Target, a thiosulfate sulfurtransferase from Thorsellia: MTQEFKAIGIEEARKLIEEGAVLLDIRDIQTYQMIRHANALHLTNDSVSHYLTTLEFESPILIVCYHGHSSQNVAQFFAESGFSAVFSVNGGMTAWAQLFPDDCIEGSL

Starting design, a 76-residue minibinder: QKLTKEEEKLFEKLIKKQAKLLLRFFLNFFEFRGDTPESYEEILKRTNEIAVKFGERQMKYLERKRERKEEKKKKK

The site combines a hydrophobic patch on the target (V48, L52, F57, V74, F77, F83) with polar borders around N45, D46, E58, E80 and S81. The binder lays two helices across it, joined by a loop. Helix 1 faces the target's F77 and V48, and helix 2 runs past its T53 and F57. All structures and changes in binding described here are computed predictions, not experimental observations.

Each mutant is built on the best design so far, called the reference, and compared with it. Edits always name binder positions.

Mutant 1 is F25Y/R46M/F54L. In helix 1, F25 rests on the target's V48, V74 and F77. In helix 2, R46 hydrogen-bonds to the backbone of target N45, and F54 sits against target L52, F57, S81 and F83. Verdict: predicted to be strongly destabilizing for binding. No reliable pose emerges, so the new contacts are unknown. Disturbing both aromatic anchors and a hydrogen bond may be too much at once, but the blame cannot be divided.

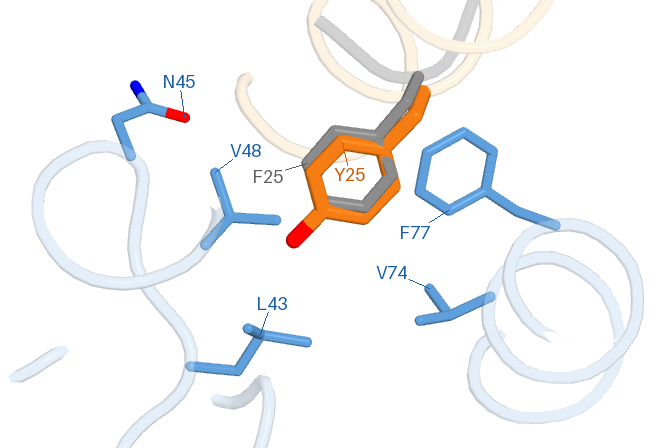
F25Y near target V48, V74 and F77, with the old side chain gray, the new one orange and target residues blue. In every panel, a dashed line is a polar contact in that particular model; a bond that most other predictions lack is treated as absent in the text.

Mutant 2 is R57K, in helix 2. The arginine hydrogen-bonds to the target backbone at L52, T53 and L55 and leans on target T53 and F57. The likely effect is that modelled binding gets stronger, and this mutant becomes the reference. Lysine keeps the packing and the bonds to L52 and L55. Its compact charged tip may fit this cluster of carbonyls better. The contacts alone do not show why it gains, and the salt bridge from binder R68 to target E58 is actually lost.

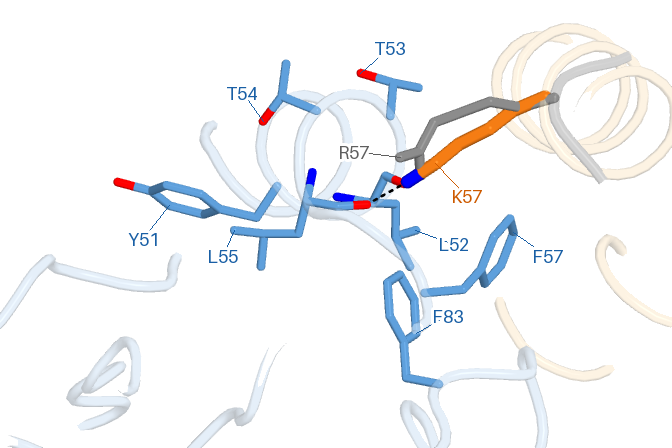
R57K beside target L52, T53, L55 and F57.

Mutant 3 is F29M, in helix 1, where the ring now lies against target N73. The thing to know about F29M is that it leaves the predicted interaction about where it was, so the reference stays. Methionine only grazes target V74, which suggests the ring contributes little here.

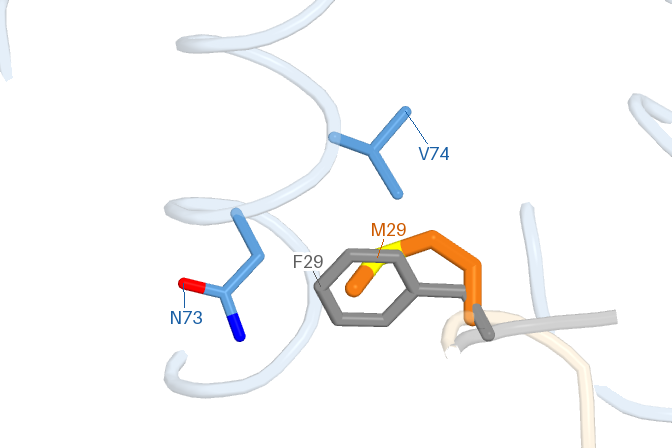
F29M near target N73 and V74.

Mutant 4 is F26H/F29M/E38R. In helix 1, F26 contacts target N45 and V48, and F29 contacts target N73. E38, in the loop, has no lasting partner. Verdict: predicted to be stabilizing, and all three edits join R57K in the reference. H26 hydrogen-bonds to target N45, M29 settles on target I26, and R38 forms a salt bridge with target D46. Binder F25 also extends its reach to target L43, T44 and N45.

A polar ring plausibly suits the asparagine, and a positive charge the aspartate. Since F29M alone is neutral, the gain probably needs one or both of the other edits, but neither is tested separately.

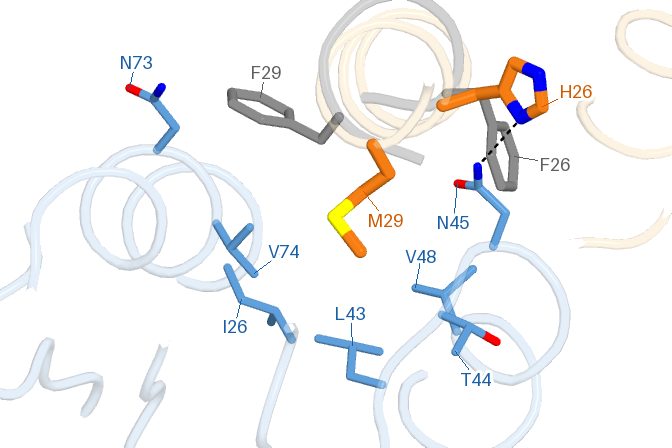
F29M and F26H near target I26, N45, V48 and N73.

Mutant 5 is K57T. In the current reference, the lysine bonds to the target backbone at L52, T53 and L55 and lies against target T53 and F57. The expected effect is that binding gets much weaker, and the edit is dropped. Threonine keeps only the contact with F57. It is uncharged and probably too short to reach the carbonyls that both lysine and arginine engage.

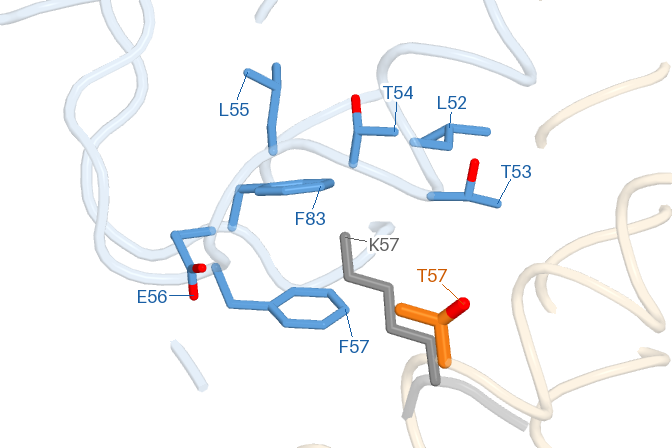
K57T beside target L52, T53, L55 and F57.

Mutant 6 is R66K, in helix 2, where the arginine has no regular contact with the target. In the model, R66K leaves the interaction essentially alone, and it is not kept. Lysine finds no partner either, as fits a swap that preserves charge away from the interface.

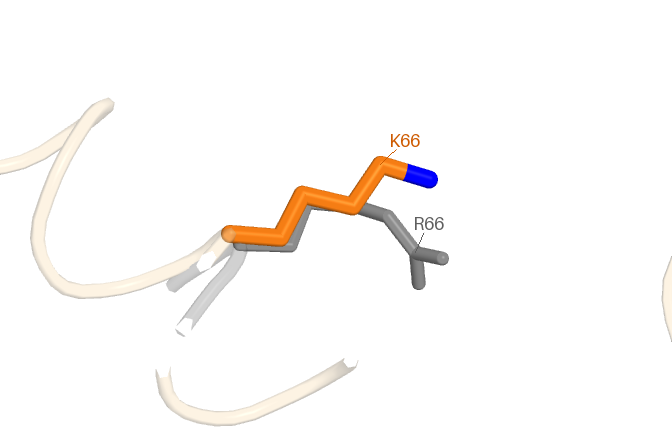
R66K, with no target residue close enough to draw.

Mutant 7 is R46K. This helix 2 arginine hydrogen-bonds to the backbone of target N45 and D46. Verdict: neutral for predicted binding, with no change of reference. Lysine only brushes D46, and binder D35 loses some of its contact with target N45, while binder L22 and F32 pick up packing. Either the arginine's bonds are worth little or the new packing offsets their loss.

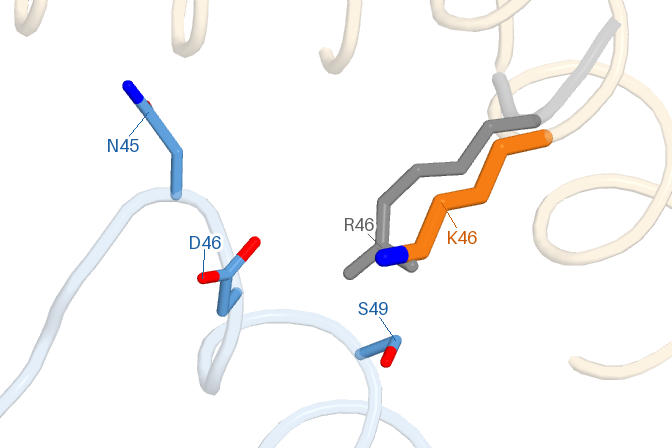
R46K near target N45, D46 and S49.

Mutant 8 is L22A/F32L/T36I. L22, in helix 1, rests on target F77. In the loop, F32 has no settled contact, and T36 hydrogen-bonds to target D46. The likely effect is that computed binding gets far weaker, so none of these is kept. A22 hardly reaches F77 and I36 lets go of the target, although L32 finds target I26, Y66 and S70. Losing both hydrophobic bulk and a hydroxyl may outweigh that new packing.

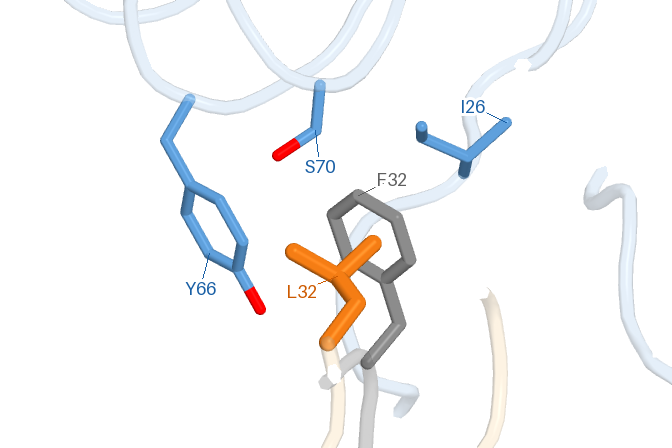
F32L near target I26, Y66 and S70, with the old binder laid onto the new pose.

Mutant 9 is L44V, at a helix 2 position with no stable target contact. The point about L44V is that the predicted interaction hardly changes, and the reference stands. Valine also stays clear of the target, and the binder appears to tolerate the smaller side chain.

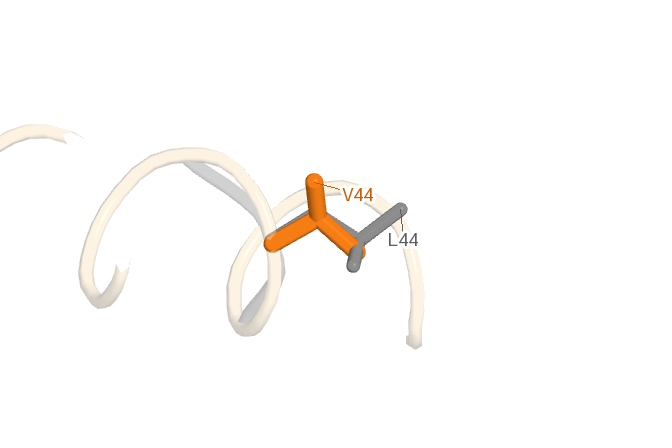
L44V, with no target residue near enough to show.

Mutant 10 is L21N/K57L/Y61M. L21, in helix 1, lies on target F77 and E80. K57 holds the target backbone at L52, T53 and L55, and Y61, further along helix 2, contacts target F57 and hydrogen-bonds to target E58. Verdict: severely destabilizing in the prediction, and discarded. The complex has no dependable pose to inspect. Leucine cannot supply the lysine's hydrogen bonds, so K57L is a suspect given mutant 5, but the other edits also remove chemistry that matches the site.

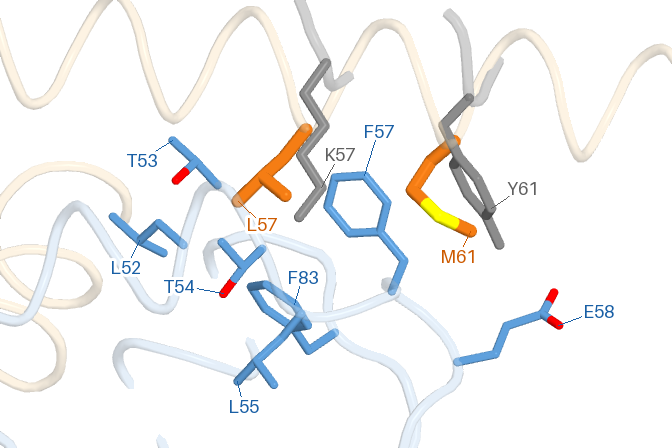
K57L and Y61M near target L55, F57 and E58, with the mutant laid onto the reference pose.

Mutant 11 is L22I, changing the helix 1 leucine that rests on target F77. The expected effect is that binding gets weaker, so leucine stays. Isoleucine keeps F77 and adds target L52, but binder M29 leaves target I26 and binder F25 leaves target N45. Branching close to the backbone may shift how the helix sits, costing more than the added contact returns.

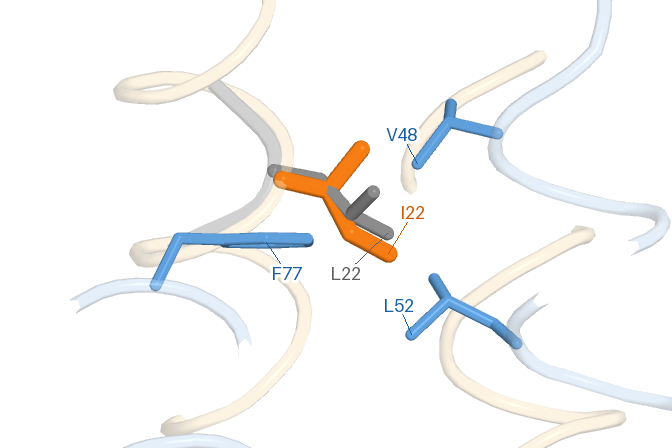
L22I among target V48, L52 and F77.

Mutant 12 is G34D, at a loop glycine that just skims target I29. What matters about G34D is that it leaves the modelled interaction much the same, and it is not carried forward. Aspartate contacts target D28 and I29 and hydrogen-bonds to the I29 backbone. Bringing a negative charge next to D28 may cancel the benefit.

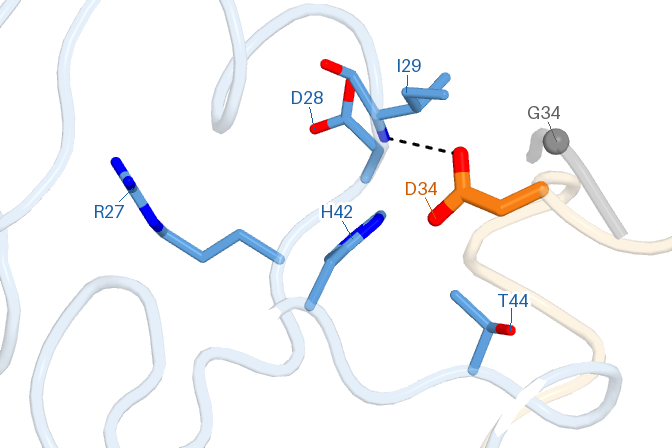
G34D beside target D28 and I29.

Mutant 13 is L21F/F25V/Q58E. L21 touches target F77 and E80, and F25 spans target L43, T44, N45, V48, V74 and F77. Q58, in helix 2, leans on target F57. Verdict: predicted to be heavily destabilizing, and set aside. No trustworthy pose is found. Valine could hardly fill the space of F25, though a bulkier residue at 21 or a new charge on this acidic surface could also be responsible.

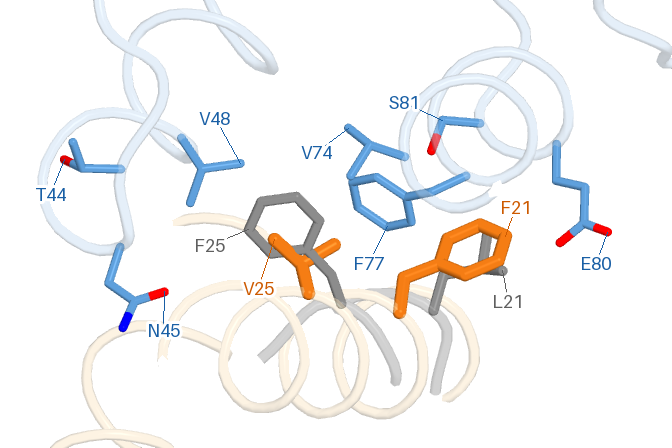
F25V and L21F near target V48, V74, F77 and E80.

Mutant 14 is R24K/F32E/Q58R. R24, in helix 1, forms a salt bridge with target E80, F32 has no fixed partner, and Q58 touches target F57. The likely effect is that modelled binding gets weaker, and the reference is unchanged. K24 loses the salt bridge and E32 merely grazes target S70. R58 keeps F57 and bonds to the backbone of target S81. The missing salt bridge is a plausible cause, though it is not isolated.

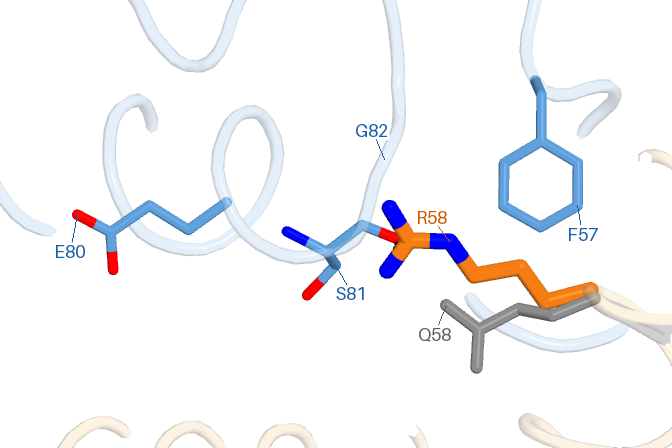
Q58R near target F57, E80 and S81.

Mutant 15 is R33K/T36D/K57R. In the loop, R33 brushes target D28 and I29, and T36 hydrogen-bonds to target D46. K57 engages the target backbone at L52, T53 and L55. The thing to know is that this set weakens the predicted interaction and is not kept. R57 makes the same contacts as lysine, K33 loses touch, and D36 gives up D46 and barely reaches target N45. Repulsion between the aspartates may contribute, as may undoing the gain from mutant 2.

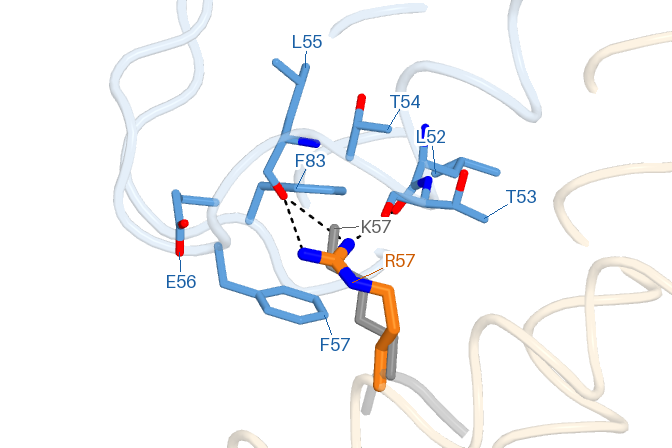
K57R beside target L52, T53, L55 and F57.

Mutant 16 is Q58L, replacing the glutamine that lies against target F57. Verdict: strongly destabilizing for computed binding, so glutamine stays. Leucine still contacts F57, which leaves the size of the loss poorly explained. The position may need a polar tip, since glutamine bonds to the backbone of target S81 in the starting design. Binder D35 also loses contacts with target N45, but it does so in neutral mutant 7 too.

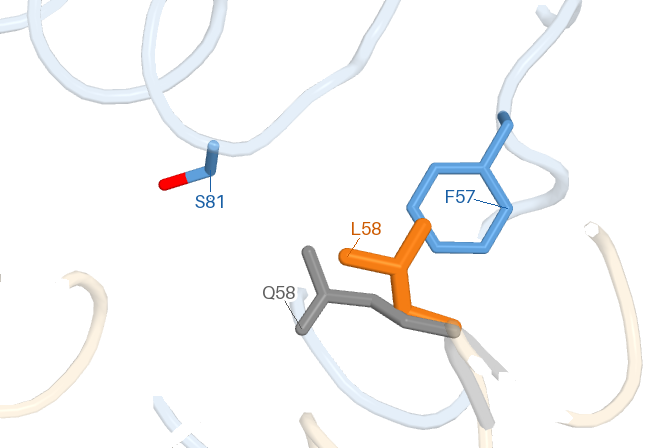
Q58L near target F57 and S81.

Mutant 17 is F54Y. The helix 2 ring sits among target L52, F57, S81 and F83. The expected effect is that binding gets much weaker, and the edit is dropped. Tyrosine gains a hydrogen bond to the S81 backbone but loses F83. Making room for the hydroxyl probably pulls the ring out of its best position in this largely hydrophobic pocket.

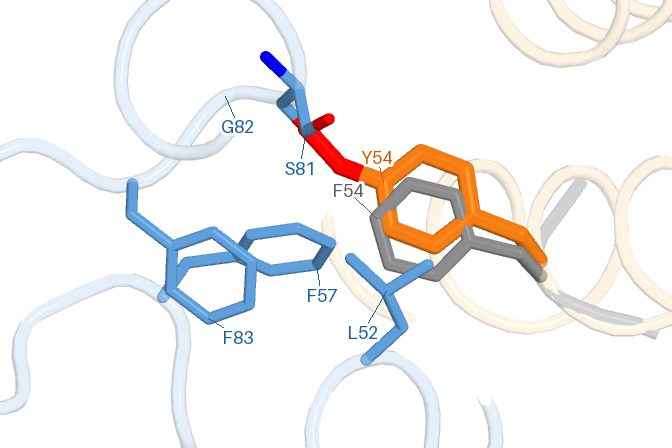
F54Y among target L52, F57, S81 and F83.

Mutant 18 is R24Q/F25Y/R33H. R24 pairs with target E80, F25 covers the target from L43 and V48 across to F77, and R33 lightly touches target D28 and I29. The main point is that these edits weaken the modelled interaction, so the reference holds. Q24 loses the salt bridge. Y25 bonds to the backbone of target T44 but leaves L43, and H33 bonds to the backbone of target I26 while contacting R27 and D28. The new hydrogen bonds apparently do not make up for the lost charge pair and altered packing.

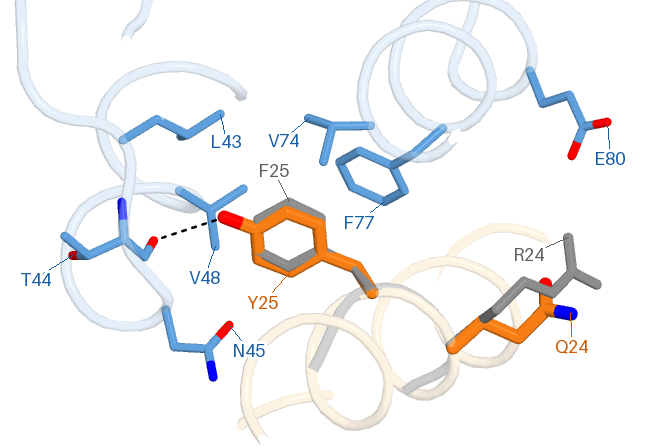
F25Y and R24Q near target T44, V48, F77 and E80.

The best design is mutant 4, which carries F26H/F29M/E38R/R57K relative to the start. It has a confidently modelled interface and is predicted to bind better than the starting design.

Final sequence: QKLTKEEEKLFEKLIKKQAKLLLRFHLNMFEFRGDTPRSYEEILKRTNEIAVKFGEKQMKYLERKRERKEEKKKKK

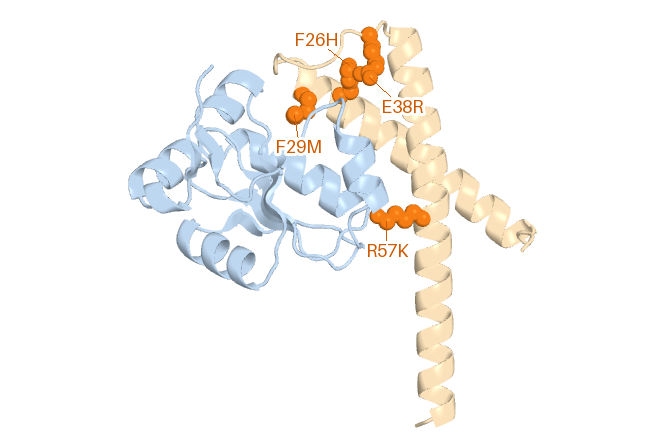
The final complex, with the target pale blue, the binder pale orange and the side chains that differ from the start as orange spheres.

The predictions favor a binder that covers this target's hydrophobic patch with closely fitted side chains. They favor phenylalanine at 54, in the pocket of target L52, F57 and F83, and leucine at 22, against target F77. F25 and L21 also look worth keeping, although they are changed only alongside other positions.

Around the patch, the predictions favor polar and positive groups. Position 57 needs a long, positively charged side chain to reach the target backbone at L52 to L55, with lysine ahead of arginine, and 58 does best as glutamine. Combined edits support H26 at target N45, T36 and R38 at target D46, R24 at target E80, and Y61 at target F57 and E58. Binder positions 29, 34, 44, 46 and 66 tolerate the swaps tried.

The changes to avoid are a short side chain at 57, a hydroxyl on the ring at 54, isoleucine at 22 and leucine at 58, and probably new negative charge beside the target's acids. An extra contact or hydrogen bond does not by itself improve predicted binding here, especially when it disturbs an existing fit.